The starting design was a helical minibinder of 81 residues, modelled with its first two helices lying against YigI, a medium/long-chain acyl-CoA thioesterase from Paenibacillaceae.

Target: MDATNPETKLPAEFEIWKEKAESTFWGLLGCEFEELTDKQITVSLDIKPHHLNLIGILHGGVHATMMDSAMGLMAMIARPRESVVTTNLNLHYVAPTGQGRIIVTAELVHMSRKLVNTQAYARTGDGELLAFGTGTFRVIEPKAPVPADDHN

Starting design: DDDDDALDARLFRALRRLIRRGQSKGVPFEDLLFLVIVAKIMPPSEAYEAIEAYVREHGLEGDPDVQAIMAELRDVARRLQ

Helix 1 reached from the target's P80 and R81 to its strand around L36, while helix 2 covered the target's F14, W17 and M76. All structures and effects on binding described here were predicted by computer, and none was measured.

The first mutant combined Q to K at position 23 with A to P at position 39. Q23 had rested on target E35 and hydrogen-bonded to the L36 backbone, while A39 grazed target P80 and R81. The pair ranked far higher than the start and became the current lead. The binder shifted, and K23 bonded to the target's F33 backbone and lay against F33 and E34, while P39 stayed peripheral. The new seating may explain the gain, though neither swap was tested alone.

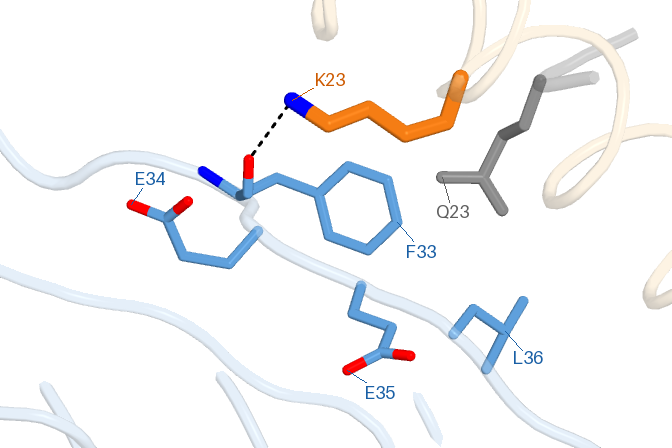
Q to K at position 23, with the old side chain gray, the new orange, and target F33 to L36 blue. Each close-up shows one of several predicted models, with close polar atoms joined by dashes; the discussion ignores those that don't recur across predictions.

Next came E to R at position 30 and D to P at position 31. E30 had touched target E22, and D31 had formed a salt bridge with target K18. The predicted loss was large. R30 bonded to the E22 backbone, but P31 lost the bridge and may have strained helix 2.

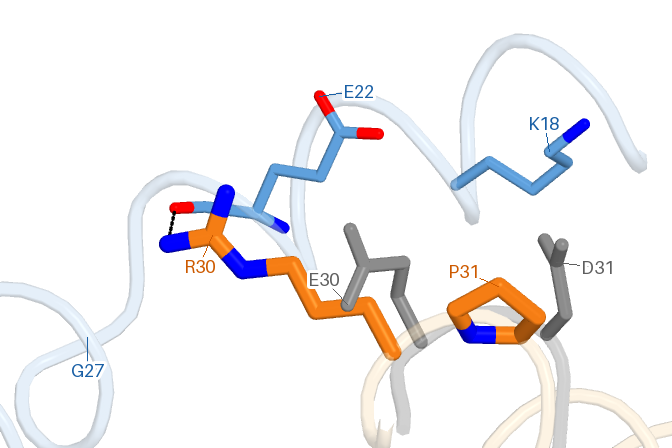
The swaps at positions 30 and 31, with target K18 and E22.

E to S at position 30, beside target E22, was paired with K to E at position 40, where lysine had hydrogen-bonded to the backbone of target M76, R79 and E82. This mutant ranked far lower. The binder moved, S30 met target F33, and E40 only brushed target S83. Backbone carbonyls that suited lysine's positive tip would probably repel a carboxylate.

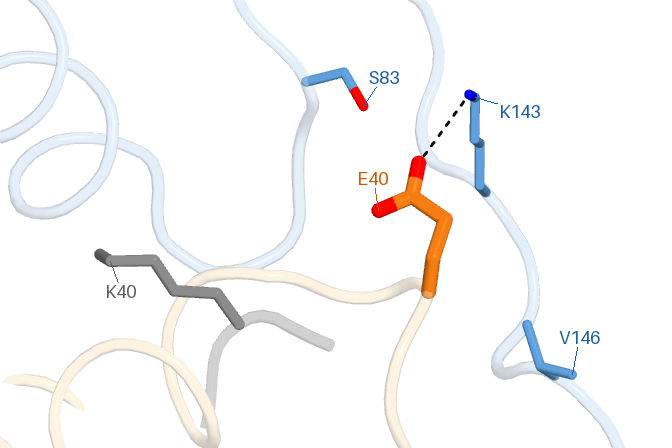
K to E at position 40 near target S83, with the old binder overlaid on the new pose.

D to L at position 31 changed only the partner of target K18. It underperformed badly in silico. Leucine found no lasting contact, and although the binder's E30 took over the bridge, that apparently could not replace an acid at position 31.

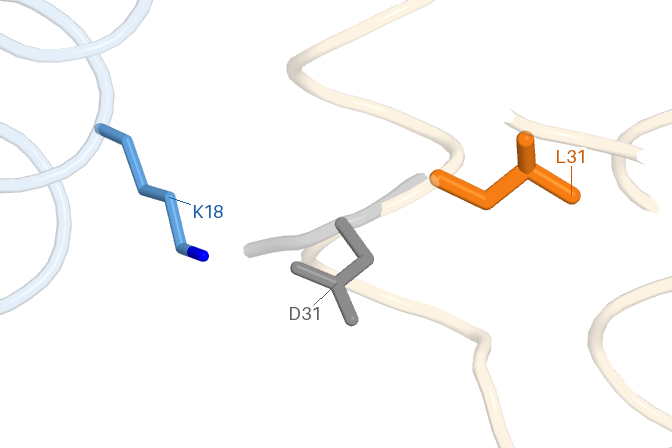
D to L at position 31, with target K18.

D to N at position 4 altered a residue that skimmed target R81. The swap was predicted to be harmless but was not kept. Asparagine stayed equally marginal, suggesting that this charge mattered little.

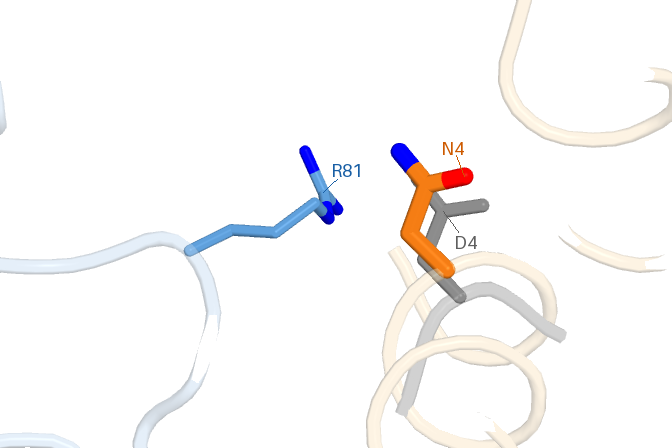
D to N at position 4, with target R81.

F to M at position 12 replaced a ring nestled against target I77, A78, P80 and L108. The ranking hardly moved, and F12 stayed. Methionine held these contacts except L108, so a flexible hydrophobic chain seemed adequate.

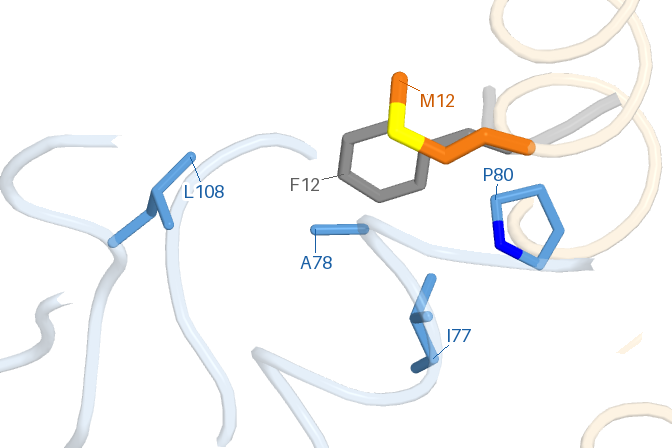
F to M at position 12, with target I77, A78, P80 and L108.

F to H at position 34 and L to P at position 80 replaced residues resting on target F14 and R81, respectively. Together they were predicted to be very harmful. The binder could not be placed reliably, perhaps because histidine weakened hydrophobic packing or proline disturbed helix 4.

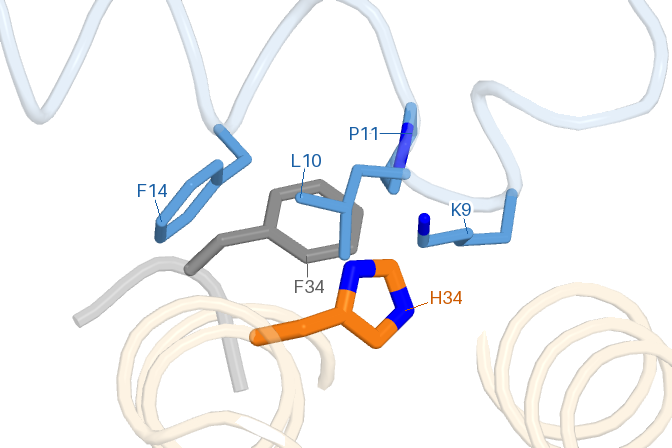
F to H at position 34, with target L10, P11 and F14.

D to P at position 8 and L to F at position 80 changed two neighbours of target R81, the first its salt-bridge partner. The mutant fell far below the current lead. Its position was uncertain, but removing the acid and putting proline in helix 1 were plausible costs.

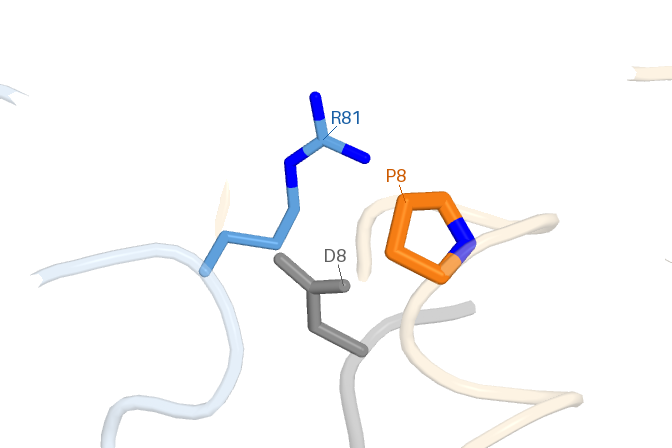
D to P at position 8, with target R81.

A to S at position 53 modified a helix 3 residue that scarcely reached target T8. The swap was neutral in silico and was set aside. Serine made no persistent contact, consistent with a peripheral site.

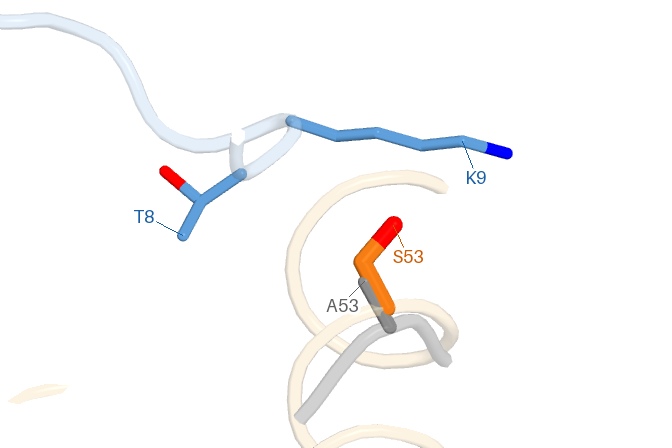
A to S at position 53, with target T8 and K9.

E to A at position 49 accompanied R to K at position 56. Only R56 had touched the target, lightly at T8. The mutant ranked about level and was not adopted. Neither new residue engaged the target, which probably explained the tolerance.

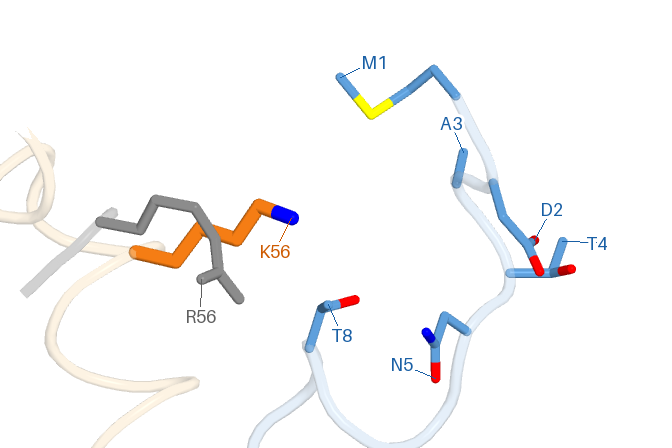
R to K at position 56, with target M1 to N5 and T8.

L to S at position 11 and F to R at position 34 altered the leucine against target P80 and R81 and the ring against target F14. A large predicted loss followed. No dependable arrangement emerged, possibly because both main helices had traded a hydrophobic contact for a polar group.

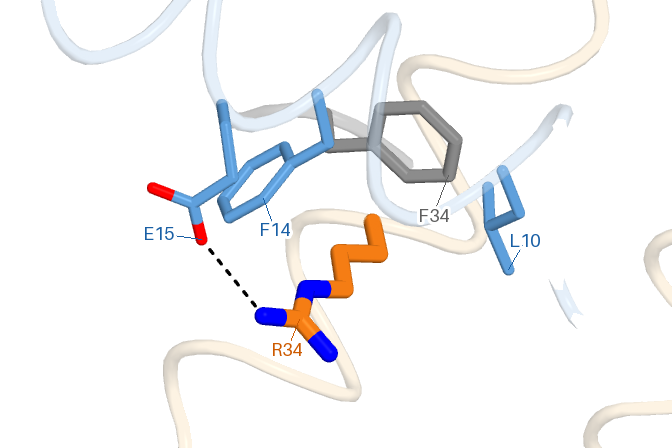
F to R at position 34, with target L10, F14 and E15.

D to L at position 8 came with F to Y at position 29. D8 had paired with target R81, and F29 had sat among target W26, F33 and L73. The mutant ranked far lower, and its placement was unresolved. Either the missing acid or a hydroxyl in a nonpolar site could have been responsible.

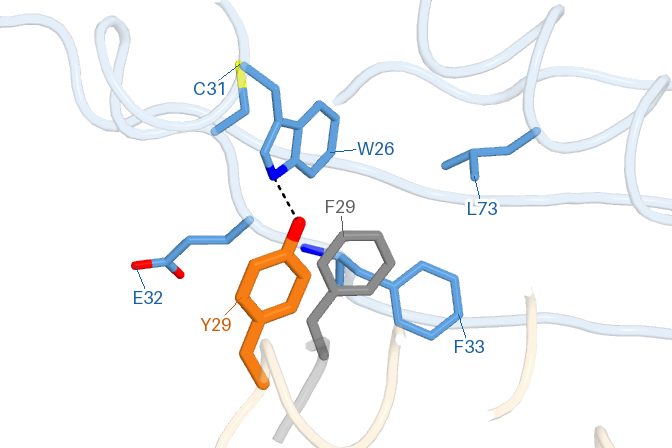
F to Y at position 29, with target W26, F33 and L73.

F to P at position 12 again replaced the ring on the target patch around I77. It was predicted to be strongly harmful. Proline left the patch, the binder shifted, and D8 lost its bridge to target R81. Unlike methionine, proline probably both lacked the reach and distorted the helix.

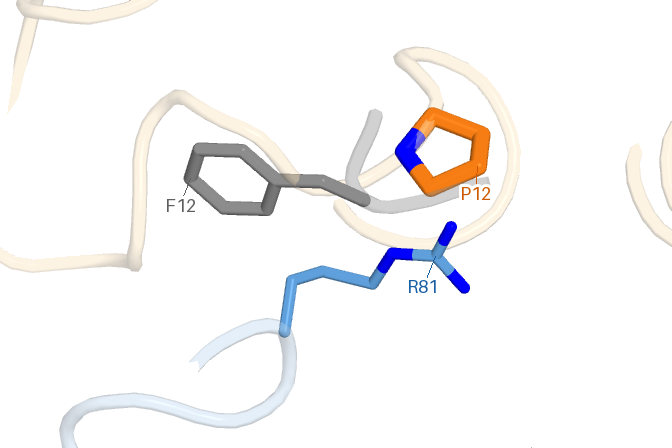
F to P at position 12 near target R81, with the old binder overlaid on the new pose.

D to S at position 1 and D to E at position 4 changed the binder's tip, where D1 had no stable partner and D4 grazed target R81. This mutant outperformed the current lead in silico and replaced it. S1 remained free and E4 still only grazed R81, so the contacts did not explain the gain.

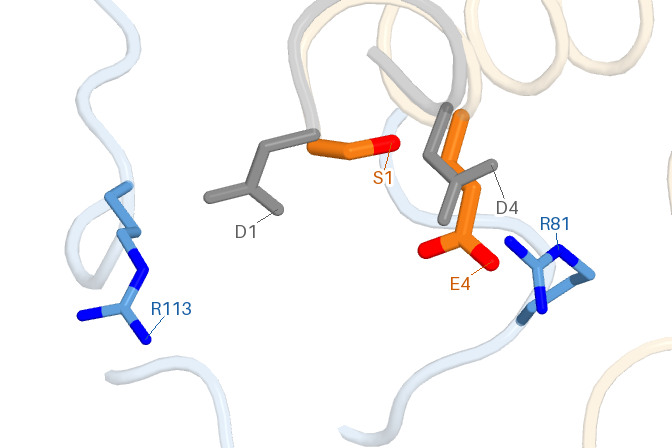
The swaps at positions 1 and 4, with target R81 and R113.

R to Y at position 20 was combined with F to W at position 29. R20 had bridged to target D38, touched T37 and bonded to the L36 backbone, while F29 contacted target W26, F33 and L73. The result was a large predicted loss. Y20 hardly reached L36, and W29 lost W26. Missing polar bonds, an oversized ring or both may have contributed.

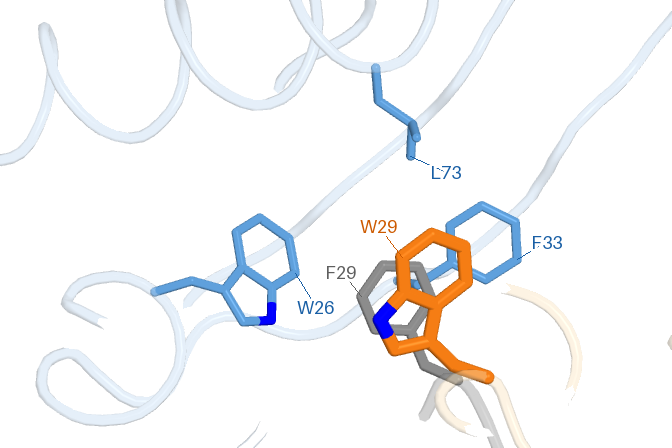
F to W at position 29, with target W26, F33 and L73.

F to T at position 29 changed only the residue in that hydrophobic cluster. It ranked lower. The binder reseated, with T29 touching target E35 and bonding to the E34 backbone. Threonine was probably too small and polar to fill the ring's place.

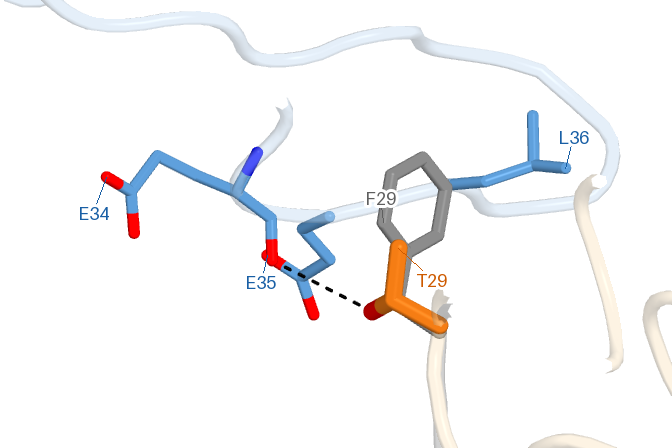
F to T at position 29 near target E34 to L36, with the old binder overlaid on the new pose.

R to V at position 16 replaced an arginine that touched target L36 and held D38 by a salt bridge and a backbone hydrogen bond. The swap was predicted to be helpful and joined the current lead. Valine lay against target L36, T37 and D38, and the binder's F12 gained target D38 and M74, although R20 also lost its D38 bridge. A compact nonpolar side chain may have let helix 1 fit more snugly.

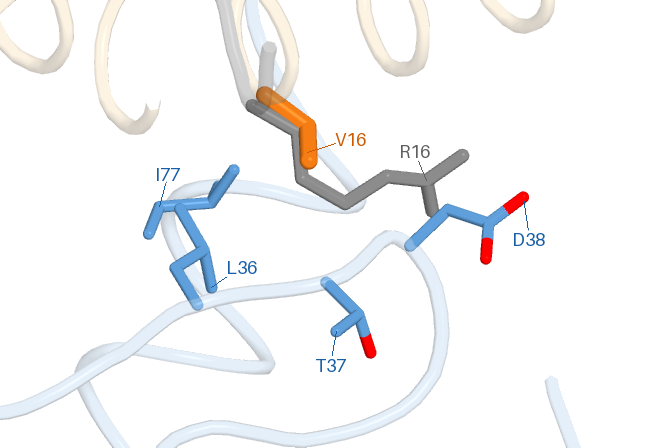
R to V at position 16, with target L36, T37 and D38.

R to I at position 20 and K to R at position 23 replaced residues bonded to the target backbone at L36 and F33, respectively. R20 had also bridged to target E35. The mutant underperformed in silico. I20 kept only the packing on target L36 and T37, and R23 made just glancing contact, so lost polar bonds were the likely cost.

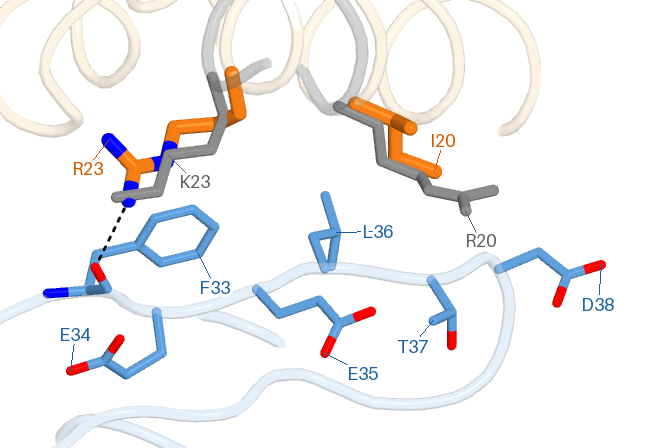
The swaps at positions 20 and 23, with target F33 to D38.

The best design therefore carried D to S at position 1, D to E at position 4, R to V at position 16, Q to K at position 23 and A to P at position 39. It ranked far higher than the start, with a confidently predicted interface.

Final design: SDDEDALDARLFRALVRLIRRGKSKGVPFEDLLFLVIVPKIMPPSEAYEAIEAYVREHGLEGDPDVQAIMAELRDVARRLQ

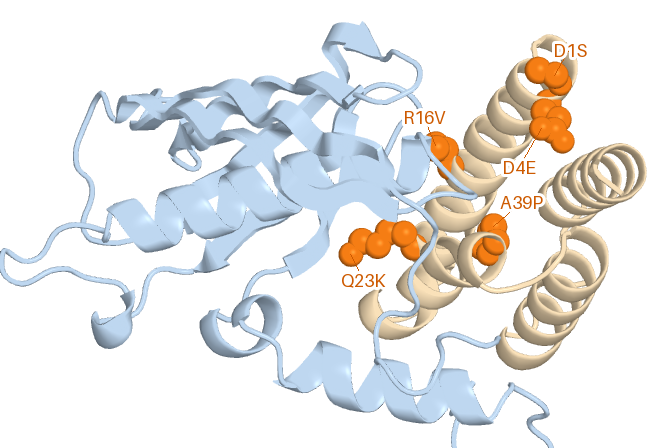
The final complex, with the target pale blue, the binder pale orange and the changed side chains as orange spheres.

Overall, the predictions favored hydrophobic packing flanked by well-placed polar groups. On helix 1, this meant phenylalanine or methionine at position 12 for the target's I77 patch, and compact valine at position 16. On helix 2, it meant phenylalanine at position 29 for target W26 and F33, and aspartate at position 31 for target K18. Paired swaps suggested, less firmly, keeping the binder's hydrophobic L11, F34 and L80, its acidic D8 for target R81, and R20, K23 and K40 as hydrogen-bond donors to the target backbone. Helix 3 tolerated the swaps tried. The predictions disfavored polar replacements for the hydrophobic contacts, charge reversal at position 40, and proline at helical positions that carried the interface.